# Fitting a minibinder to a Panacea-domain protein

The site on this antitoxin SocA-like Panacea domain-containing protein from Lachnospiraceae posed a problem of mixed chemistry. Its helices placed leucine, valine and methionine right beside acidic and basic residues, so a binder had to cover greasy surface while accommodating the neighbouring charges.

Target sequence: MIYSALNIAKYVVTFCFKRGNPISNLQLQKILYYIQGYSLALRDEEAFDEEIVAWQYGPVIKAVYDFFSIYAAMPIENSFRIEIEDQEFEKMIRVIALDKMNIPVWKLVEQTHNEAPWKYTTELFGMGSVIPKEYIRRYFKEKCI

Starting minibinder, 93 residues: RRRRRRRDDDDAEILKVALSLFAAMKQIASQPDSDVDEFDEKFDELFELYEDYVAHHPDPDDPVDKIFIRVIIAAFKLKRRMRRRRRRRRRRR

Predicted starting complex, target first:
């Protein structure tokens, strides 16, 4: 079952907040990007259908960004009741969140700017363009070697 | 010094447990008719160990944390291999 990016985002926000480490909207966007990438590489399936765009501040899922825009740059201190039925996918979400939630947003943005999916999308198609799923899949399969 | 030694011993013990869990998972995954439930039990144990570790060591540059991440990624790769093997066996049958 494919989940909506917003439901995954609500799960991630809740998980980080409950561990005492609430994340900002931009950190959330980077975490979702990594969730999609690792799902494509390690599970051979998308985590979500929504497109990821190559924004000035890295990969962004616009609907999720807009939903959390009320927090501006502040940590998202909120909880949602979201269940992820697929236990393997839930583990993947949690491990990626744990790995990334303590990284300052500016470092995450810099990391994504130096990764092929964002870099090649901006170079070939311009800022604001959709990052091709194949760029994400290829990069993360290579990263997982 | 005594504090550092205890921490190094604790880190070594935690990593020893994590690697033992991974070795068990690798053994299960190597079997032709791999027991998915048994694999997932070990994966749950590995994951719980990691979650507990991070709760007490929040530094993202912690070298033990980085080793955990690599082991967990390797566990996902084993699970992926198990899924692909089962699909190939079903097609043959």
């Amino acid at each position: 079952m494919i989940y909506s990016a917003l439901n995954i985002a609500k799960y991630v926000v809740t998980f980080c907040f409950k561990r005492g480490n609430p994340i900002s909207n931009l950190q959330l966007q980077k975490i979702l990007y990594y969730i999609q990438g690792y799902s494509l590489a390690l599970r051979d399936e998308e985590a979500f259908d929504e497109e990821i765009v190559a924004w000035q501040y890295g990969p962004v899922i616009k609907a999720v960004y807009d939903f959390f825009s009320i927090y501006a740059a502040m940590p998202i201190e909120n909880s949602f009741r979201i269940e992820i039925e697929d236990q393997e996918f839930e583990k993947m979400i949690r491990v990626i969140a744990l790995d990334k939630m303590n990284i300052p947003v500016w470092k995450l943005v810099e990391q994504t700017h130096n990764e092929a999916p964002w870099k090649y999308t901006t170079e070939l198609f311009g800022m604001g363009s959709v990052i091709p799923k194949e760029y994400i899949r290829r990069y993360f399969k290579e990263k997982c070697i | 010094r005594r504090r550092r030694r205890r921490r190094d011993d604790d880190d070594a013990e935690i990593l020893k447990v994590a690697l033992s869990l991974f070795a068990a998972m690798k053994q299960i995954a190597s079997q032709p008719d791999s027991d998915v439930d048994e694999f997932d039990e070990k994966f749950d144990e590995l994951f719980e160990l990691y979650e507990d570790y991070v709760a007490h060591h929040p530094d993202p540059d912690d070298p033990v944390d980085k080793i955990f991440i690599r082991v967990i990624i390797a566990a996902f790769k084993l699970k992926r291999r198990m899924r692909r093997r089962r699909r190939r066996r079903r097609r043959r049958r």

All structures and binding outcomes here were computed, not measured. The binder met the target through its second and third helices and the loop between them. Every edited residue belongs to the binder.

## Phe76 to Leu and Arg80 to Phe

In helix 3, Phe76 lay against target Leu42, Glu88, Lys91 and Met92. Arg80 touched target Leu42 and paired with target Asp44, but sat near the like charge of target Lys141. With both edits, the binder was predicted to outbind the starting design, and the pair was carried forward.

Leu76 settled on target Met92, while Phe80 covered target Leu42, Arg43 and Glu88. The ring probably buried nonpolar surface while removing a repulsion, though the two edits could not be credited separately.

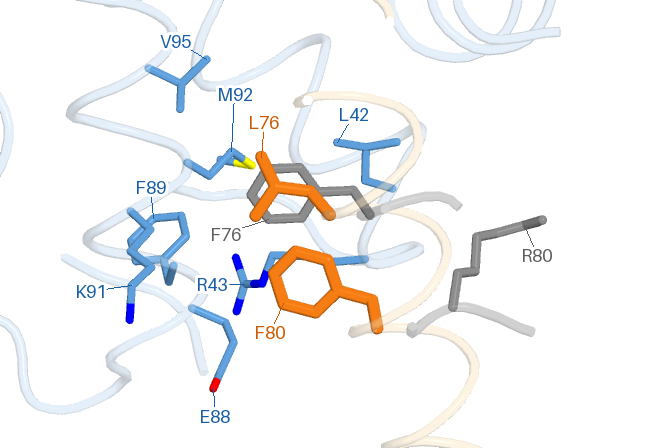
Arg80 to Phe and Phe76 to Leu near target Leu42, Arg43, Glu88 and Met92, with old side chains gray, new ones orange and target residues blue. In every panel, a dashed line is a polar contact in that particular model; some don't hold up in repeat predictions, and the text doesn't count them.

## Phe47 to Leu, Ala55 to Leu and Ile73 to Val

In helix 2, Phe47 rested on target Arg94 and Val95, and Ala55 grazed target Arg19. Ile73, in helix 3, touched target Tyr38 and Leu42. This form was predicted to grip about as tightly as the best design so far and was not kept.

Leu47 shifted to target Lys91, Leu55 stayed peripheral, and Val73 held target Tyr38. These nonpolar exchanges seemed tolerable together.

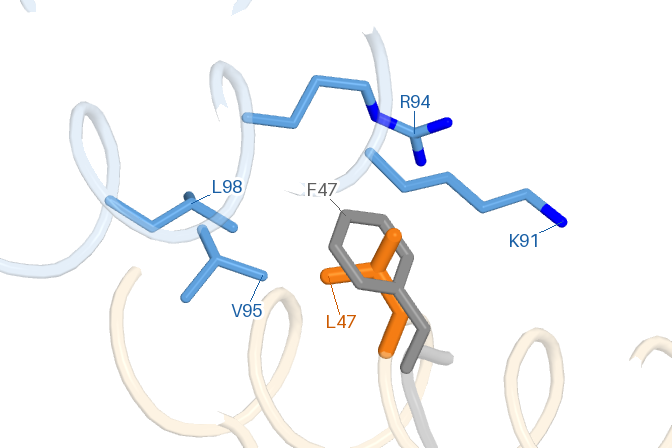
Phe47 to Leu beside target Lys91, Arg94, Val95 and Leu98.

## Asp40 to Tyr and Phe80 to Arg

Asp40, in helix 2, sat near the like-charged target Glu88, and Phe80 covered target Leu42, Arg43 and Glu88. The mutant bearing both edits fell far below the best design so far in predicted binding.

No reliable pose emerged. Losing the ring was a plausible cause, but the starting design had docked with Arg80, so Tyr40 or the combination with Leu76 may have mattered.

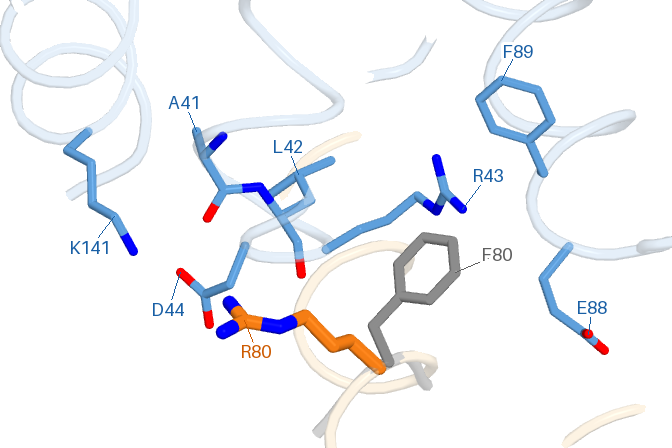
Phe80 to Arg, laid onto the earlier design's pose, near target Leu42, Arg43, Asp44 and Glu88.

## Ile69 to Met, Leu76 to Val and Phe80 to Asn

Along helix 3, Ile69 touched target Val95 and Asp99, Leu76 touched target Met92, and Phe80 lay over target Leu42, Arg43 and Glu88. With these edits, predicted binding worsened.

Met69 kept the same partners, Val76 moved to target Leu42, and Asn80 hydrogen-bonded to that leucine's backbone. The bond probably could not repay the packing lost with smaller side chains.

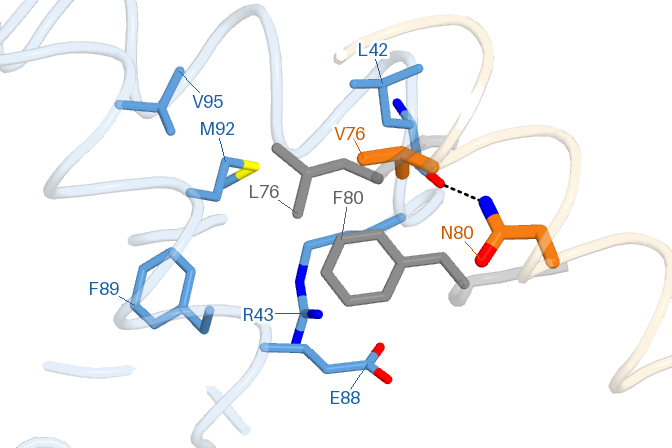
Phe80 to Asn and Leu76 to Val near target Leu42, Arg43, Glu88 and Met92.

## Tyr50 to His and Pro58 to Asn

Tyr50, in helix 2, leaned on target Leu98, and the backbone of loop residue Pro58 hydrogen-bonded to target Asn102. In the models, this mutant was a weaker binder than the best design so far.

His50 still reached target Leu98, but Asn58 only brushed target Asn102. A smaller, more polar ring may have covered the leucine less well, or the loop may have loosened without proline.

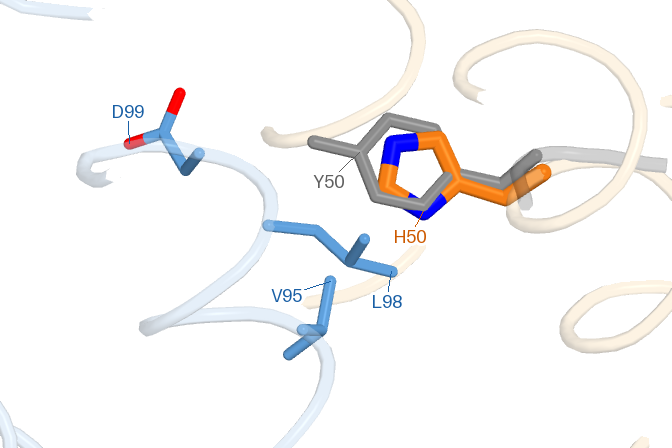
Tyr50 to His beside target Val95, Leu98 and Asp99.

## Arg7 to Thr, Lys16 to Arg and Phe47 to Val

Arg7 and Lys16, in helix 1, had no lasting contact with the target, whereas Phe47 touched target Arg94 and Val95. The mutant showed poorer predicted binding.

Both helix 1 positions stayed clear of the target, and Val47 retained only target Val95. Valine was the likeliest cause, perhaps too short where leucine had been tolerated.

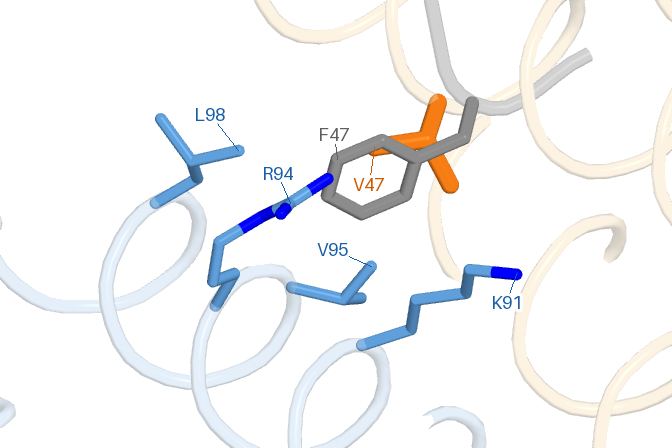
Phe47 to Val near target Lys91, Arg94, Val95 and Leu98.

## Asp61 to His and Ile69 to Val

Asp61, in the loop, formed a salt bridge with target Lys107, and Ile69 spanned target Val95 and Asp99. With these edits included, the binder was expected to underperform the best design so far.

His61 merely rested against the lysine, and Val69 no longer reached target Val95. Either the lost charge pair or the lost packing could explain the decline.

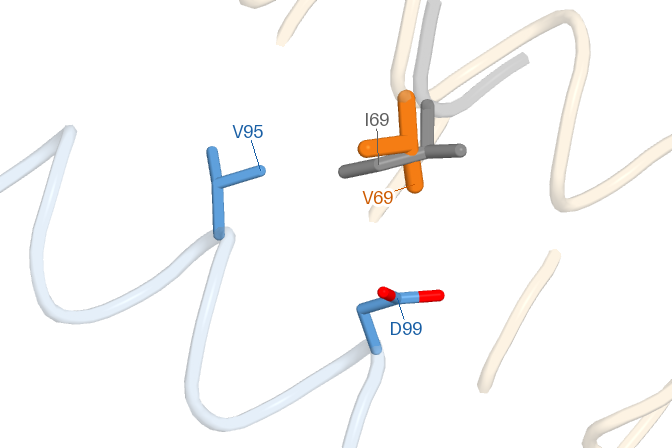
Ile69 to Val beside target Val95 and Asp99.

## Asp40 to Glu and Phe80 to Tyr

Asp40 lay near target Glu88, while Phe80 packed against target Leu42, Arg43 and Glu88. This form was predicted to grip far less tightly.

Glu40 kept the repulsion, and Tyr80 lost target Leu42. The hydroxyl may have been awkward to bury, although these small contact changes did not explain so large a drop.

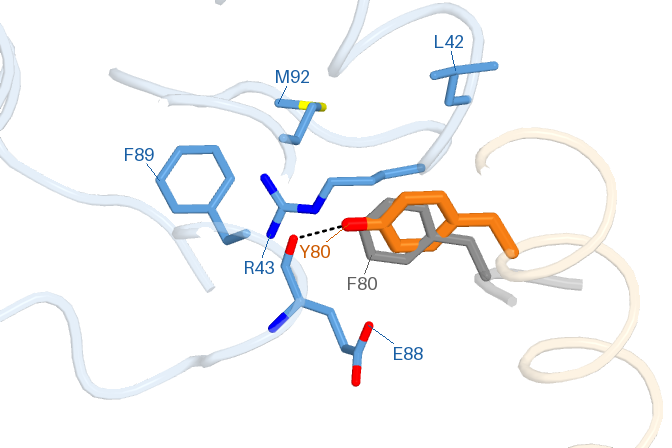
Phe80 to Tyr near target Leu42, Arg43 and Glu88.

## Asp44 to Asn, Phe80 to Glu and Arg83 to His

Binder Asp44, in helix 2, paired with target Lys91. Phe80 covered the patch at target Leu42, and Arg83, a turn further along helix 3, bridged to target Asp86 and Glu88. The binder bearing these edits badly underperformed the best design so far in the calculations.

It could not be docked with confidence. The edits removed charges that had formed salt bridges and put an acid where the ring had met target Glu88, all plausibly costly.

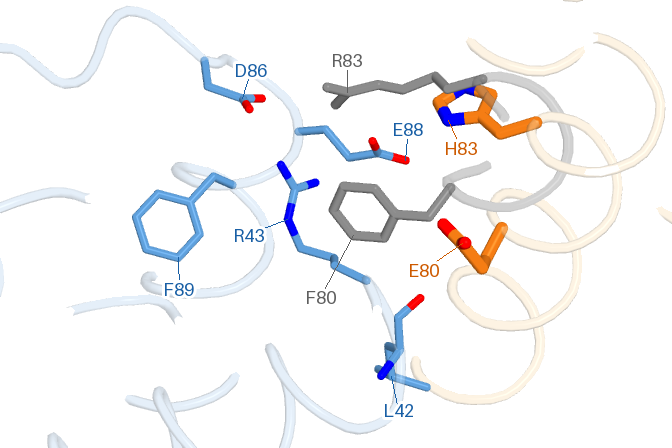
Phe80 to Glu and Arg83 to His near target Leu42, Arg43, Asp86 and Glu88.

## Ile72 to Val and Ile73 to Lys

In helix 3, Ile72 touched target Val95, and Ile73 touched target Tyr38 and Leu42. Here predicted binding worsened sharply.

Val72 kept its partner. Lys73 gained a hydrogen bond to target Tyr38 and a salt bridge to target Asp99, but left target Leu42. Stripping water from a charge in this nonpolar spot probably cost more than those bonds returned.

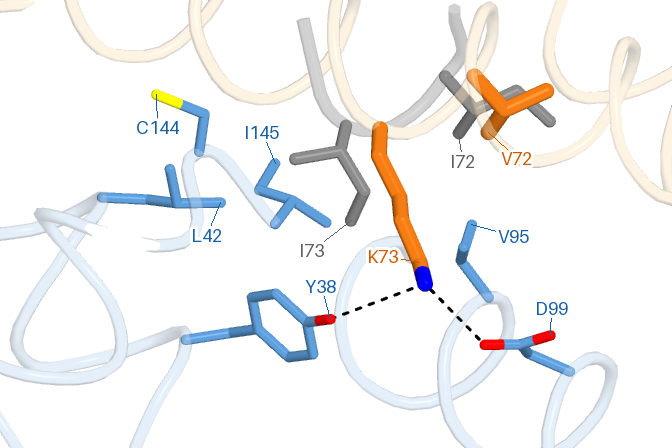
Ile73 to Lys and Ile72 to Val near target Tyr38, Leu42, Val95 and Asp99.

## Phe47 to Thr, Glu51 to Met and Lys79 to Asn

Phe47 lay on target Arg94 and Val95. Glu51, also in helix 2, touched target Leu98 and made a backbone hydrogen bond with target Arg19, while Lys79 in helix 3 paired with target Glu88. The mutant was modelled as a severely compromised binder.

Thr47 touched only target Leu98, Met51 lay against target Arg19 and Leu98, and Asn79 hydrogen-bonded to target Glu88. Binder Asp44 also lost its salt bridge. As with valine, a short side chain at 47 probably contributed.

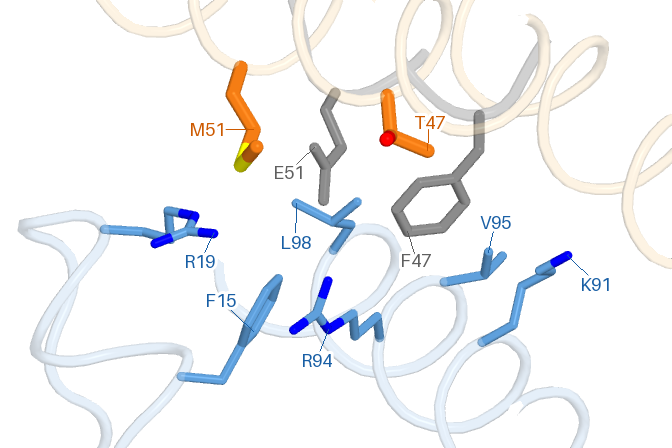
Glu51 to Met and Phe47 to Thr near target Arg19, Arg94, Val95 and Leu98.

## Phe43 to His, Asp61 to Asn and Arg83 to Phe

Phe43, in helix 2, rested on target Lys91. Asp61 paired with target Lys107, and Arg83 with target Asp86 and Glu88. This mutant showed much poorer predicted binding.

His43 scarcely reached its lysine, Asn61 let go of the target, and Phe83 lay against target Glu88. Packing and charge pairing were lost together, so no single edit could be blamed.

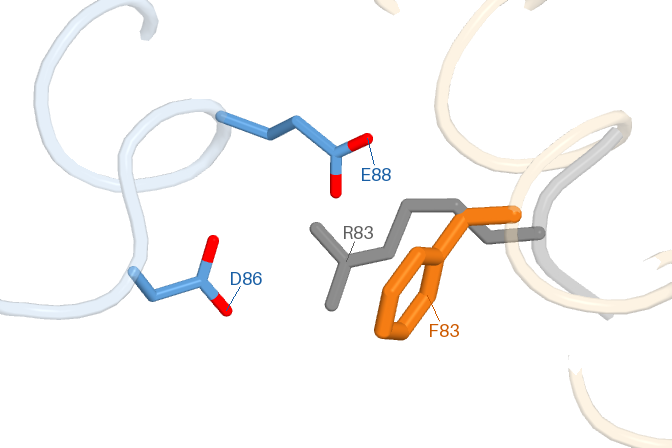
Arg83 to Phe beside target Asp86 and Glu88.

## Ile69 to Phe, Ile73 to Val and Arg83 to Leu

Ile69 touched target Val95 and Asp99, Ile73 touched target Tyr38 and Leu42, and Arg83 bridged to target Asp86 and Glu88. With all three edits, the binder was predicted to outbind the best design so far, and it took over that role.

Phe69 kept both partners and reached target Tyr38. Val73 met target Tyr38 and Ile145, Leu83 lay on target Glu88, and binder Glu51 gained a salt bridge to target Arg19. The larger ring and smaller neighbour may have fitted together around the tyrosine. Arg83's salt bridges seemed dispensable in this combination.

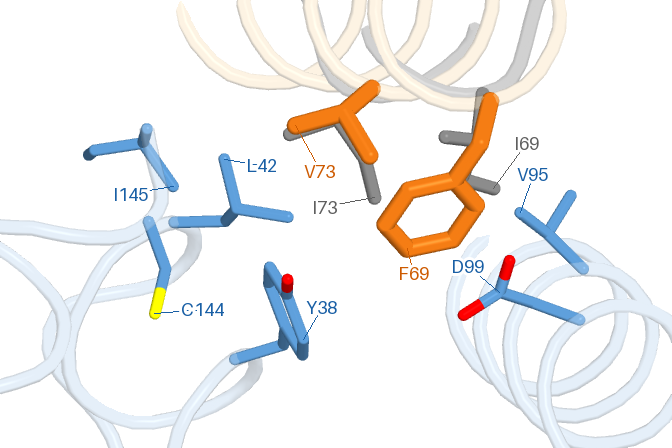
Ile73 to Val and Ile69 to Phe near target Tyr38, Val95, Asp99 and Ile145.

## Tyr50 to Lys, Asp65 to Arg and Phe69 to Tyr

Tyr50 touched target Leu98, Asp65 in helix 3 sat near the like-charged target Asp99, and Phe69 spanned target Tyr38, Val95 and Asp99. This form was expected to grip far more weakly than the best design so far.

No dependable pose was found. Arg65 might have relieved a repulsion, but a charge at 50 and a hydroxyl at 69 plausibly disturbed nonpolar packing.

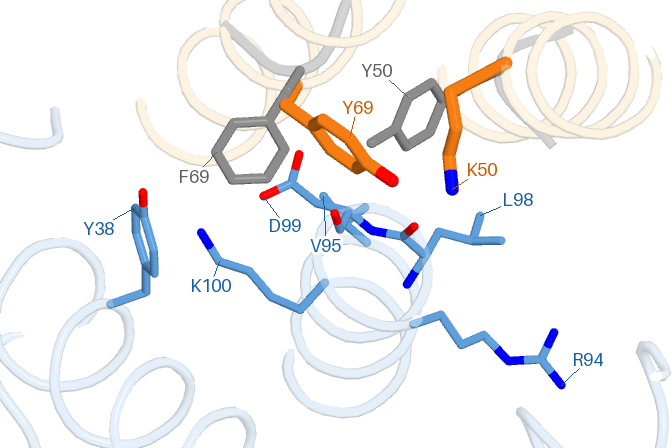
Phe69 to Tyr and Tyr50 to Lys, laid onto the earlier design's pose, near target Tyr38, Val95, Leu98 and Asp99.

## Phe43 to Ala, Asp61 to Glu and Phe69 to His

Phe43 rested on target Lys91, Asp61 paired with target Lys107, and Phe69 lay across target Tyr38, Val95 and Asp99. The mutant bearing these edits trailed the best design so far by a wide predicted margin.

Glu61 preserved the salt bridge, but Ala43 lost contact. His69 hydrogen-bonded to target Asp99 while leaving target Tyr38 and Val95. Lost packing at 43 and 69 was the likeliest reason.

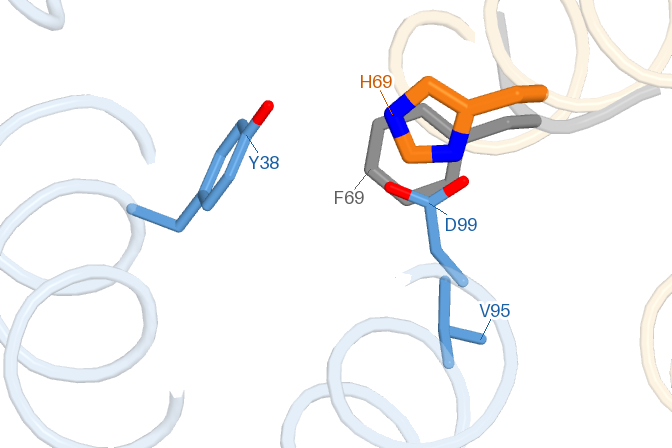
Phe69 to His beside target Tyr38, Val95 and Asp99.

## Glu51 to Asn, Asp65 to Glu and Phe69 to Thr

Glu51 paired with target Arg19 and touched target Leu98, Asp65 lay near target Asp99, and Phe69 covered target Tyr38, Val95 and Asp99. Predicted binding deteriorated greatly.

The binder adopted a different pose, with Glu65 pairing with target Arg19, Thr69 on target Leu98, and Asn51 just grazing target Arg94. Removing both the ring and the acid at 51 may have unseated the earlier arrangement.

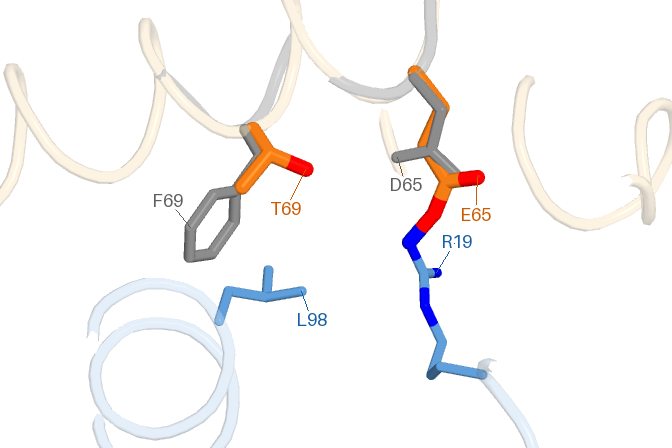
Phe69 to Thr and Asp65 to Glu near target Arg19 and Leu98, with the old binder laid onto the new pose.

## Glu51 to Gln, Leu76 to Phe and Lys79 to Val

Glu51 paired with target Arg19, and Leu76 touched target Leu42, Met92 and Val95. Lys79 paired with target Glu88 but also lay near target Lys91. In the models, this mutant was roughly equivalent to the best design so far, and it was not kept.

Gln51 rested on target Leu98, Phe76 on target Lys91, Met92 and Val95, and Val79 on target Glu88. Neither salt bridge seemed essential here, perhaps because their loss was offset by new packing and the removal of a repulsion.

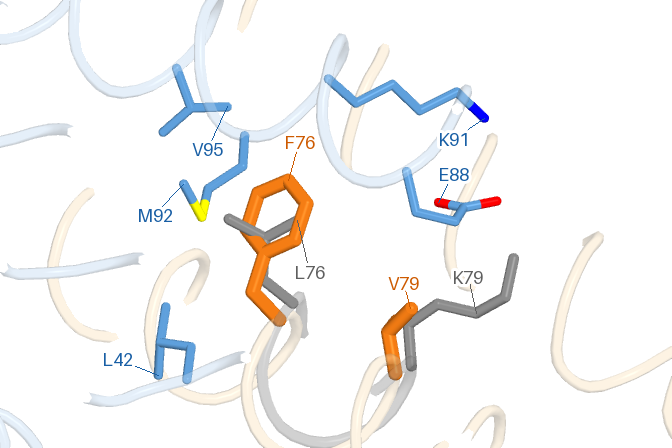
Leu76 to Phe and Lys79 to Val near target Leu42, Glu88, Lys91, Met92 and Val95.

## The best design and what the target favored

The best design carried Ile69 to Phe, Ile73 to Val, Phe76 to Leu, Arg80 to Phe and Arg83 to Leu, all in helix 3. Its interface was modelled with confidence, and it was predicted to bind better than the start.

Final sequence: RRRRRRRDDDDAEILKVALSLFAAMKQIASQPDSDVDEFDEKFDELFELYEDYVAHHPDPDDPVDKIFFRVIVAALKLKFRMLRRRRRRRRRR

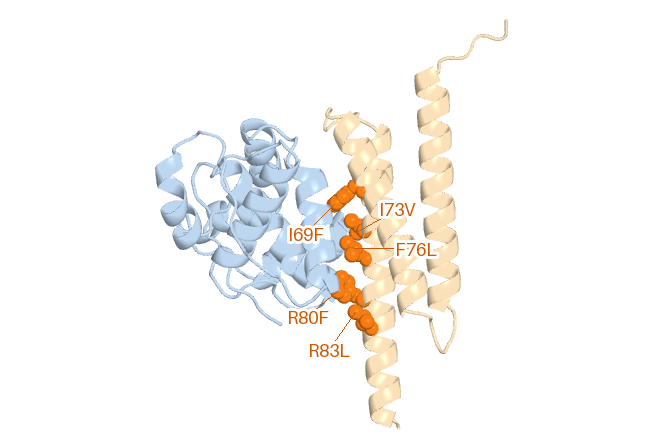
The whole final complex, with the target pale blue, the binder pale orange and side chains that differ from the start as orange spheres.

The predictions favored a nonpolar face on helix 3, although edits always came in groups, leaving each position's role an inference. That face had phenylalanine at 69 against target Tyr38 and Val95, and at 80 against target Leu42, Arg43 and Glu88. Between them it had isoleucine at 72, valine or isoleucine at 73, and leucine or phenylalanine at 76 over target Met92. On helix 2, the models preferred phenylalanine at 43, phenylalanine or leucine at 47, and tyrosine at 50, covering target Lys91, Arg94, Val95 and Leu98.

Acids at binder positions 44 and 61, facing target Lys91 and Lys107, looked worth keeping, whereas the salt bridges from 51, 79 and 83 could be traded away in some combinations. The predictions argued against short side chains at 47, a charge at 73, and polar replacements for the phenylalanines at 69 and 80, even tyrosine. New hydrogen bonds did not appear to make up for lost nonpolar packing at those positions.